# Side-chain replacements in a minibinder against a helix-turn-helix transcriptional regulator

The site on this helix-turn-helix transcriptional regulator posed a problem of mixed chemistry. Its helices presented aliphatic and aromatic side chains among charged and polar ones, so a binder had to cover nonpolar surface while leaving polar groups access to water or hydrogen-bond partners. All structures and binding effects described here were predicted by computation, and none was measured.

Target sequence: MSYTEEQIIETIPIARPVLEQIAHKWSILILTFLCEEPKRFNALRRRLDGITQKALTEALRRLERNGLVERHVTTTSPIAVVYSITPLGRTLREPFQALYAWAIEHQAELARAQRRFDENDPSALADSDDEARPLAAASARG

Starting 63-residue minibinder: MSELMQQFILAAYRGDADEAIRAAQEMERDGTADQEDKDNIWILVHLFLSEEQGKRFREAMAQ

Structure prediction before any mutation:
């Protein structure tokens, strides 16, 4: 690890809320499509098969609040609301690329871990282990 | 995951736009891409192909 302890400690309170906002399923797709060109709400919704109007509204609000997307009202007729990616939003391409590259490069190990977990299902292990299922207890606490 | 989707993922990661286009078009003709595959196709084009290559990809898929 090349980061100092101070850098690590100072980063989490500032970064975590932002990372949670941009990690939503729709955020990367919205930014992907707005990199192509600015789009009206319904044009964007048509590209995002399966998204509800409420979910798109909320996702766009989060992206706008974080300075990643801008909302514009055209000054010429017909008047329309158009969304565009900001220069700050464009900077997210590299971090997302790195995350996807990591997942691709580790695909075999990730798949192996998933198979190992599935073969050792906690509910099956709980039957042999005398303890209550940990997942149910964790959910009750969460 | 289909063989075509695997071929697409590798092509995009390597920056091979011609192969990415072929695999994506074949998936479209065969109907083998589910919605998650379609979403990932666009994300990977955006992330791993250059701006010029992405434009070529979009043009090819619009044909």
């Amino acid at each position: 690890m090349s980061y100092t302890e101070e850098q690590i400690i100072e980063t989490i309170p500032i970064a975590r809320p932002v990372l949670e906002q941009i990690a939503h399923k729709w955020s990367i797709l919205i930014l992907t499509f707005l990199c192509e060109e600015p789009k009206r709400f319904n044009a964007l919704r048509r590209r995002l098969d399966g998204i509800t109007q409420k979910a798109l509204t909320e996702a766009l609000r989060r992206l706008e609040r974080n300075g990643l997307v801008e909302r514009h009202v055209t000054t010429t007729s017909p008047i329309a609301v158009v969304y565009s990616i900001t220069p700050l939003g464009r900077t997210l391409r590299e971090p997302f690329q790195a995350l996807y590259a990591w997942a691709i490069e580790h695909q075999a190990e990730l798949a192996r871990a998933q198979r190992r977990f599935d073969e050792n299902d906690p509910s099956a292990l709980a039957d042999s282990d005398d303890e209550a299922r940990p997942l149910a207890a964790a959910s009750a606490r969460g | 995951m289909s063989e075509l989707m695997q071929q697409f993922i590798l092509a995009a990661y390597r920056g091979d736009a011609d192969e990415a286009i072929r695999a994506a078009q074949e998936m479209e003709r065969d109907g083998t891409a589910d919605q998650e595959d379609k979403d990932n196709i666009w994300i990977l084009v955006h992330l791993f192909l250059s701006e010029e290559q992405g434009k070529r990809f979009r043009e090819a898929m619009a044909q």

Binder helix 3 supplied most of the starting interface, reaching target residues from Ile28 to Cys35 and from Arg93 to Ile104, with further contacts from helices 1 and 4. Every replacement was made in the binder, and each mutant was compared with its parent, the best design at that point.

## Trp42Gly + His46Tyr + Leu49Glu

Predicted affinity for Trp42Gly + His46Tyr + Leu49Glu fell sharply. In the parent, Trp42 lay against target Phe33, His46 met target Thr32, Cys35 and Arg93, and Leu49 made a backbone hydrogen bond to that arginine. The mutant could not be placed reliably. Glycine removed an aromatic ring and may have destabilized helix 3, although its effect was not isolated.

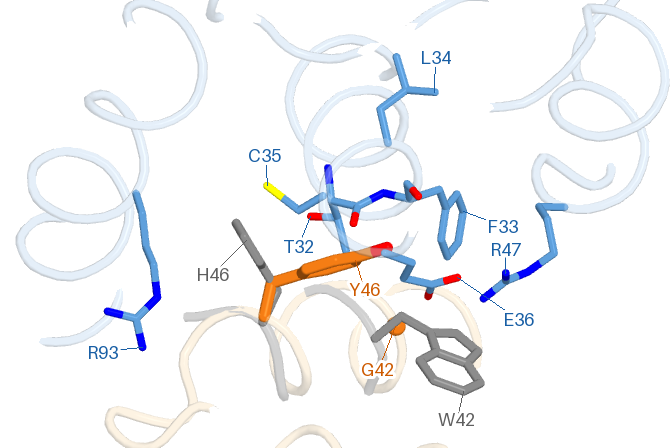
His46Tyr and Trp42Gly overlaid on the parent's pose near target Thr32, Phe33, Cys35 and Arg93, with old side chains gray, new ones orange and target residues blue. Only one of the repeated predictions is pictured each time, with dashes for its possible hydrogen bonds; the text goes by what most predictions agree on, which may be fewer bonds.

## Asp39Leu + His46Gln

All told, Asp39Leu + His46Gln was predicted to bind more weakly. Asp39 had rested on target Leu29, and His46, farther along helix 3, on target Thr32, Cys35 and Arg93. The new contacts were uncertain. Exchanging a flat ring for flexible glutamine may have cost packing, but either replacement could have been responsible.

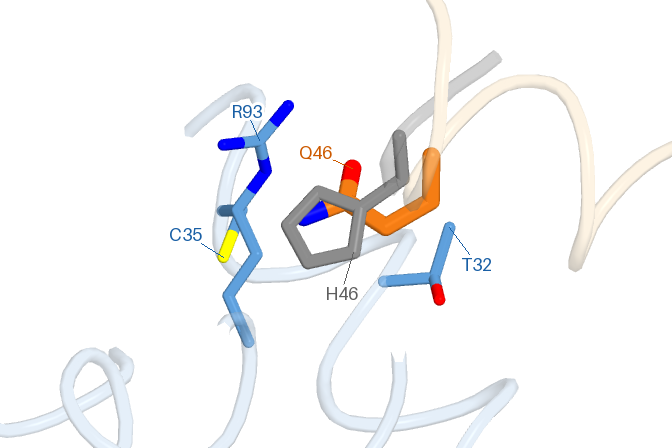
His46Gln beside target Thr32, Cys35 and Arg93.

## Gly54Arg

For Gly54Arg, computed binding was essentially flat. The helix 4 glycine had made no persistent target contact, whereas arginine brought a positive charge near target Arg93. Like charges repel, but water may have screened this pair. The parent was retained.

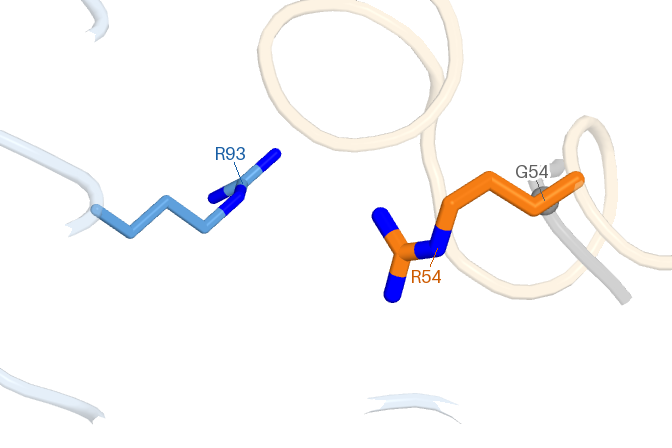
Gly54Arg with target Arg93.

## Tyr13Arg + Ile43Asn + Arg58Asn

Tyr13Arg + Ile43Asn + Arg58Asn greatly weakened predicted binding. Tyr13 had contacted target Ala101, Ile104 and Glu105, Ile43 had nestled among target Ile28, Leu29 and Tyr100, and Arg58 had met target Glu36. No dependable binding geometry emerged. Polar asparagine in the nonpolar surroundings of position 43 was a plausible cause, though three helices changed together.

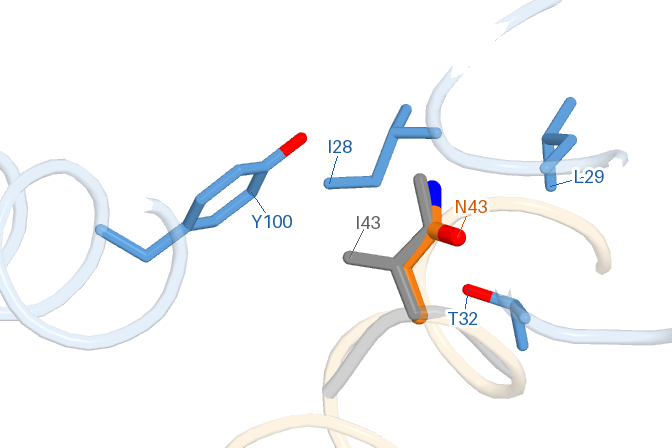
Ile43Asn overlaid on the parent's pose among target Ile28, Leu29, Thr32 and Tyr100.

## Asp39Arg + Leu44Val + Phe48Thr

The Asp39Arg + Leu44Val + Phe48Thr mutant was expected to lose much of its affinity. Phe48 had spanned target Gln97, Tyr100, Ala101 and Ile104, while Asp39 met target Leu29 and Leu44 only grazed the site. The mutant's placement was unresolved. Threonine probably could not cover the same surface as phenylalanine, and two new β-branched residues may have strained helix 3.

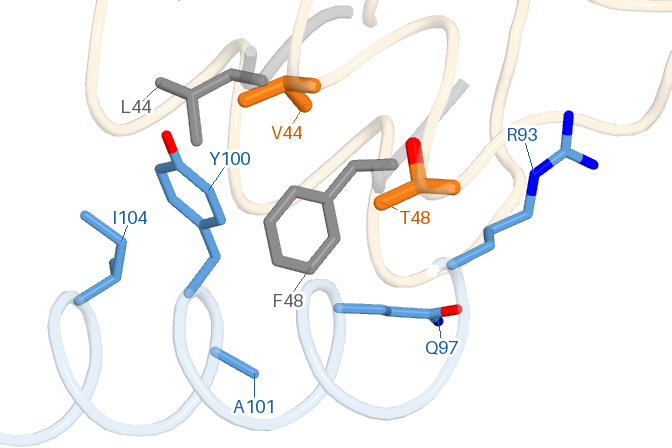
Phe48Thr and Leu44Val near target Gln97, Tyr100, Ala101 and Ile104.

## Ile9Pro + Phe48Leu

Ile9Pro + Phe48Leu likely made a looser binder than the parent, according to the prediction. Both original residues had touched target Ile104, and their successors could not be located with confidence. Proline lacks the amide hydrogen that helices rely on and may have distorted helix 1, while leucine offered less surface than the aromatic ring.

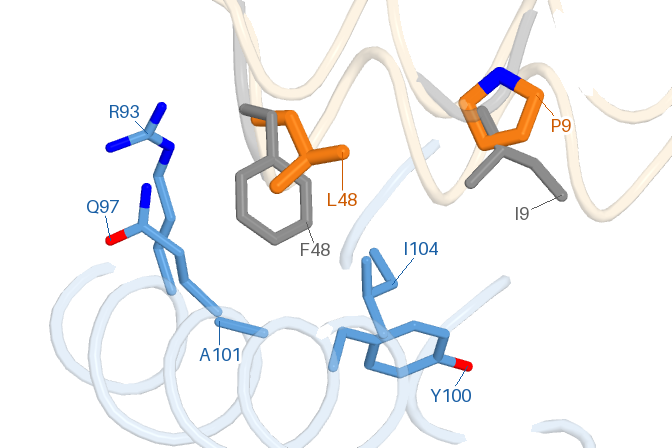
Phe48Leu and Ile9Pro overlaid on the parent's pose near target Gln97, Tyr100, Ala101 and Ile104.

## Phe48Val + Leu49Val

Predicted affinity for Phe48Val + Leu49Val dropped steeply. In the parent, these residues ended helix 3 and began the next loop, providing broad packing around target Tyr100 and a backbone hydrogen bond to target Arg93. The mutant gave no trustworthy complex. Valine may have been too short at position 48, or may have disturbed the loop at 49.

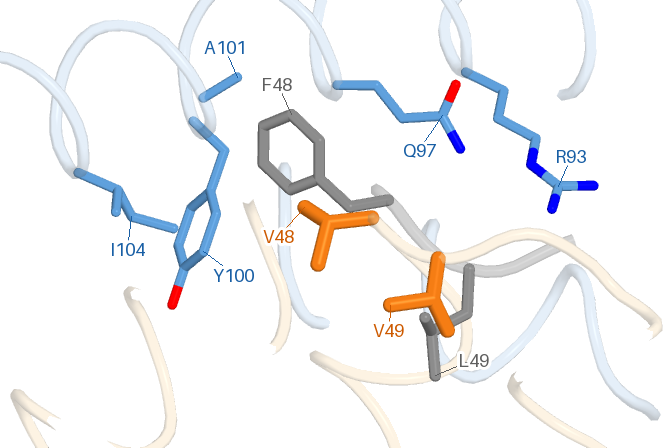
Phe48Val and Leu49Val with target Arg93, Gln97, Tyr100 and Ile104.

## Asp39Phe

Overall, the Asp39Phe mutant was modelled to bind about as well as the parent. Phenylalanine leaned on target Leu29 just as aspartate had and found no further partner, suggesting that added nonpolar bulk was of little use at this point on helix 3. Aspartate was kept.

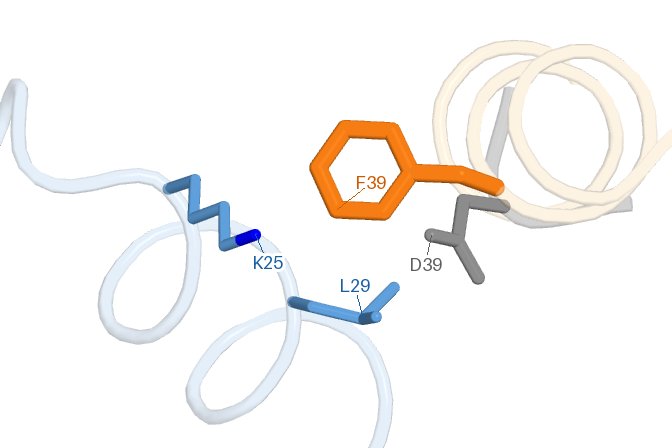
Asp39Phe near target Lys25 and Leu29.

## Leu44Met

The prediction for Leu44Met was that binding stayed roughly level. Leucine in helix 3 had only brushed target Tyr100 and Ile104, whereas the longer methionine settled against Ile104. The cost of ordering a flexible side chain may have offset this closer fit, and the replacement was not carried forward.

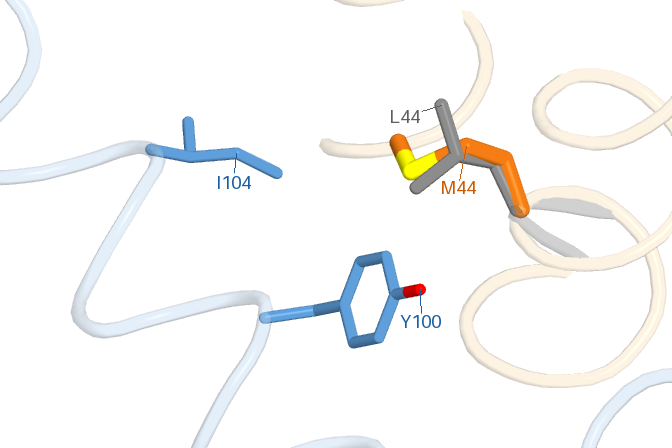
Leu44Met beside target Tyr100 and Ile104.

## Tyr13Lys + Arg14Asn + His46Trp

Tyr13Lys + Arg14Asn + His46Trp improved predicted binding. Trp46 preserved histidine's contacts with target Thr32, Cys35 and Arg93, including the backbone hydrogen bond, and also reached target Ile28, Leu31 and Phe96. In helix 1, Lys13 still lay against target Ala101 and Ile104 but gave up tyrosine's packing and hydrogen bond with target Glu105. Position 14 had no lasting contact before or after.

Coverage of additional nonpolar surface by the larger indole ring was a reasonable explanation, but no mutant tested it separately. All three replacements entered the new parent.

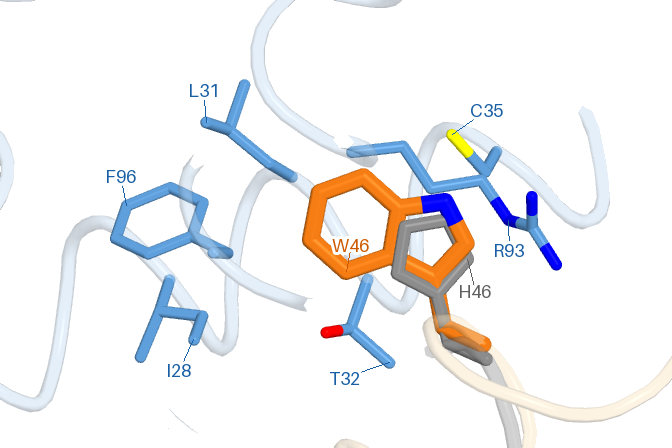
His46Trp among target Ile28, Leu31, Thr32, Cys35, Arg93 and Phe96.

## Asn40Gln

The Asn40Gln mutant was expected to gain affinity. Glutamine extended this helix 3 amide by one methylene, yet both residues merely skimmed target Tyr100, so the contacts did not explain the gain. Glutamine's greater helix propensity may have contributed. This mutant became the parent.

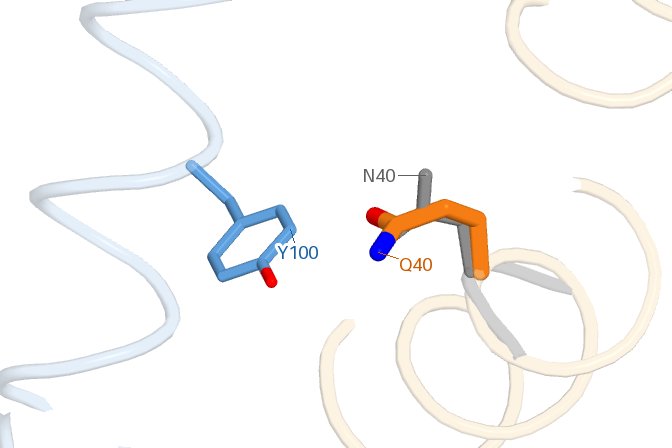
Asn40Gln near target Tyr100.

## Glu28Arg

Glu28Arg left the modelled binder neither appreciably tighter nor looser. This helix 2 position made no sustained target contact with either side chain, which probably explained its tolerance of a charge reversal. The parent kept glutamate.

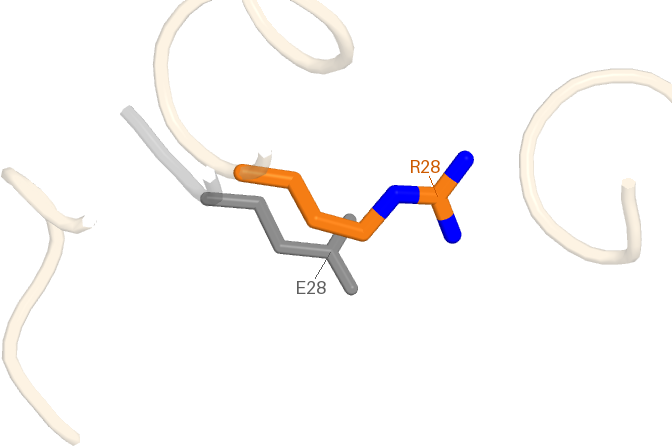
Glu28Arg, with no target residue close enough to be drawn.

## Met1Pro + Gly54Arg

Predicted affinity for Met1Pro + Gly54Arg rose. The terminal methionine had lightly touched target Gln107, proline made no regular contact, and Arg54 again approached the like charge of target Arg93. These contacts offered no explanation. Because Gly54Arg alone had been neutral in the starting design, the gain may have depended on proline or on the intervening replacements. Both changes were carried forward.

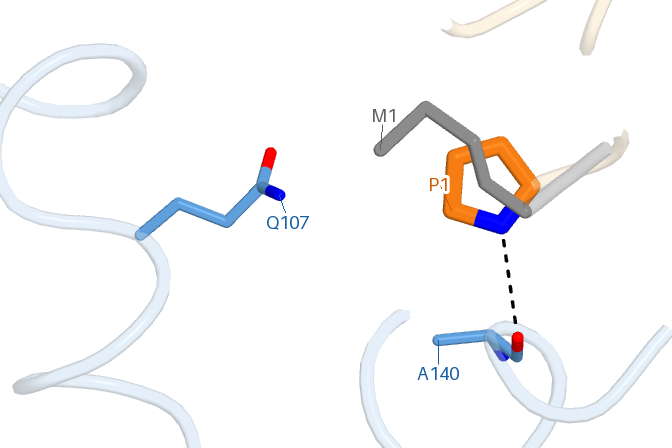
Met1Pro with target Gln107 and Ala140.

## Trp42Tyr + Leu49Ala

Taken together, Trp42Tyr + Leu49Ala gave far weaker computed binding. Tyr42 still met target Phe33, and Ala49 kept the backbone hydrogen bond to target Arg93. Elsewhere, binder Leu44 gained contact with target Tyr100, but Ile9 lost target Ile104 and Lys13 lost target Ala101 and Ile104. The smaller side chains may have shifted the binder enough to disengage helix 1.

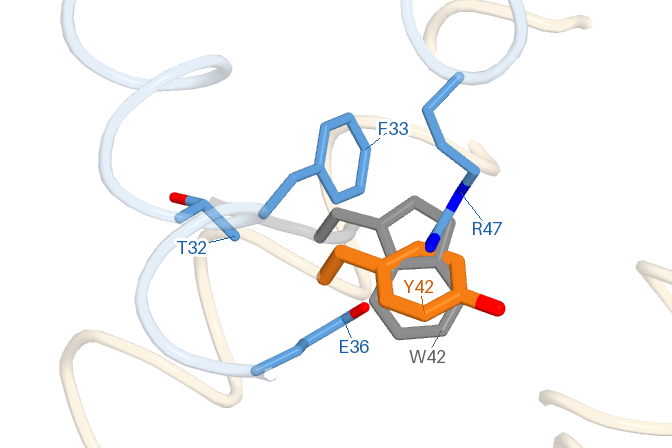
Trp42Tyr near target Thr32, Phe33, Glu36 and Arg47.

## Leu47Ile + Leu49Phe

For Leu47Ile + Leu49Phe, predicted binding was down. Both positions retained their backbone hydrogen bonds, and Ile47 still lay against target Phe96, Gln97 and Tyr100, but leucine's packing against target Arg93 disappeared. A new contact between binder Leu44 and target Tyr100 evidently did not compensate. Branching nearer the backbone may have spoiled the fit, although Phe49 could also have contributed.

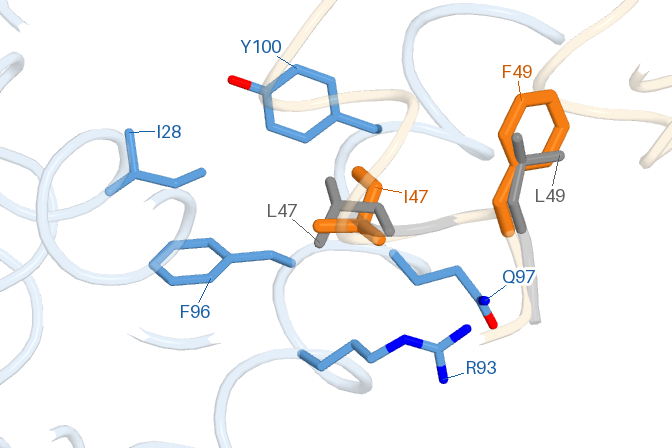
Leu47Ile and Leu49Phe with target Arg93, Phe96, Gln97 and Tyr100.

## Leu47Ser

Leu47Ser severely weakened modelled binding. Near the end of helix 3, leucine had fitted against target Arg93, Phe96, Gln97 and Tyr100 and made backbone hydrogen bonds to Arg93 and Gln97. With serine, the binder had no well-defined position. Since serine offered the same backbone groups, this single replacement pointed to a need for leucine's nonpolar bulk.

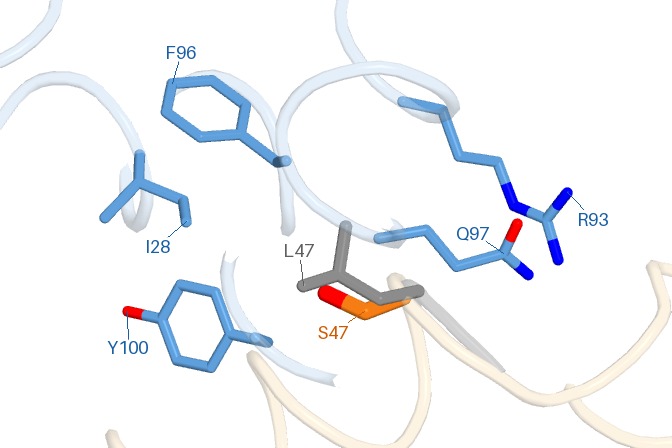
Leu47Ser overlaid on the parent's pose near target Arg93, Phe96, Gln97 and Tyr100.

## Leu47Tyr + Arg54Gln

The Leu47Tyr + Arg54Gln mutant was expected to suffer a large loss of affinity. Its arrangement on the target remained uncertain. Tyrosine may have been too long and rigid for the space leucine had occupied beside target Phe96 and Gln97. Glutamine removed the like charge near target Arg93, but its effect could not be separated.

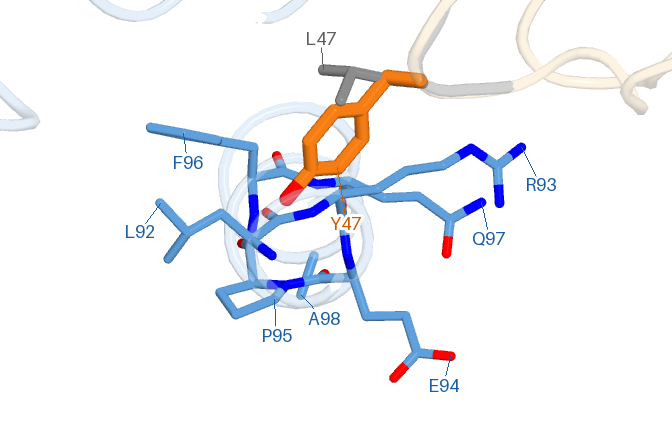
Leu47Tyr overlaid on the parent's pose beside target residues Leu92 through Ala98.

## Ile43Leu + Leu44Ile

Ile43Leu + Leu44Ile was predicted to make a much looser binder. Leu43 kept target Tyr100 but lost target Ile28 and Leu29, while Ile44 pressed more closely on Tyr100. Binder Gln40 gained a hydrogen bond to that tyrosine and Pro1 reached target Gln107, but Lys13 lost target Ala101 and Trp46 lost target Phe96. The swap preserved composition, suggesting that side-chain shape mattered beyond hydrophobicity alone.

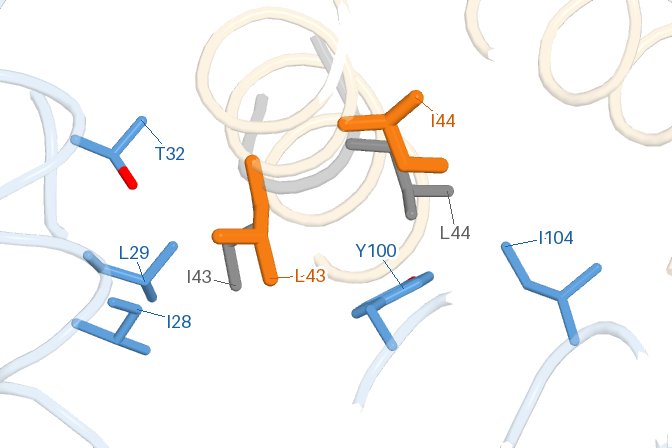
Ile43Leu and Leu44Ile among target Ile28, Leu29, Tyr100 and Ile104.

## Arg54Leu

Predicted affinity for Arg54Leu went down substantially. Leucine removed the positive charge near target Arg93 and formed no stable contact of its own. The contacts did not account for the loss, particularly as glycine had been tolerated here earlier. Leucine might instead have altered how helix 4 sat within the binder.

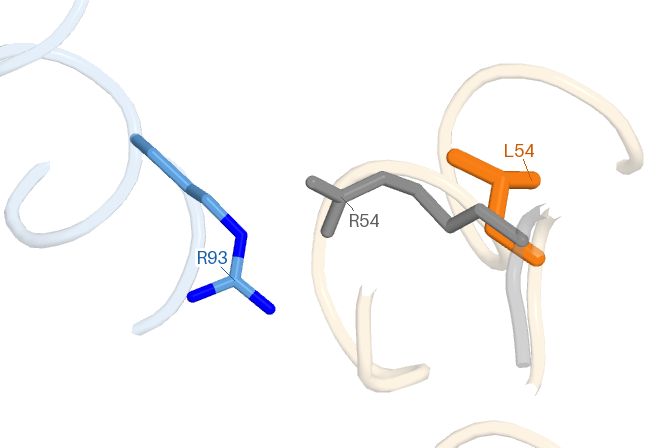
Arg54Leu with target Arg93.

## The resulting design and the preferences of the site

The best design was the Met1Pro + Gly54Arg mutant, which also carried Tyr13Lys + Arg14Asn + His46Trp and Asn40Gln. Its predicted binding was far better than that of the starting design, and its interface was modelled with confidence.

Final sequence: PSELMQQFILAAKNGDADEAIRAAQEMERDGTADQEDKDQIWILVWLFLSEEQRKRFREAMAQ

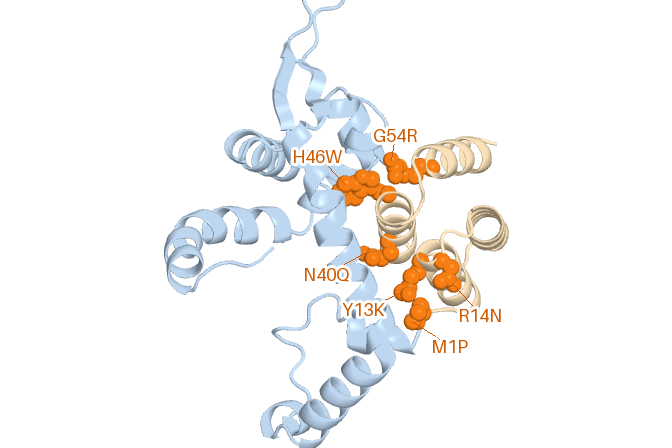
The whole final complex, with the target pale blue, the binder pale orange and side chains that differ from the start shown as orange spheres.

The predictions favored closely fitted nonpolar side chains on binder helix 3: β-branched Ile43 against target Ile28, Leu29 and Tyr100, a large aromatic Trp46 reaching target Leu31 and Phe96, Leu47 beside target Arg93 and Phe96, and aromatic Phe48 across target Gln97, Tyr100, Ala101 and Ile104. Of these, only Leu47 was tested alone. Backbone hydrogen bonds from binder positions 46, 47 and 49 engaged target Arg93. Around this core, binder Trp42 covered target Phe33, while Ile9 and Lys13 offered aliphatic surface to target Ile104. Glutamine was preferred to asparagine at binder position 40, whereas positions 28, 39 and 44 each tolerated a single replacement without benefit.

The predictions disfavored serine at binder position 47, leucine at 54, and combinations that made the core smaller or more polar, changed its branching, or put glycine or proline into a contacting helix. They favored covering the target's nonpolar surface with side chains of matching shape while preserving the backbone hydrogen bonds to its Arg93 and Gln97.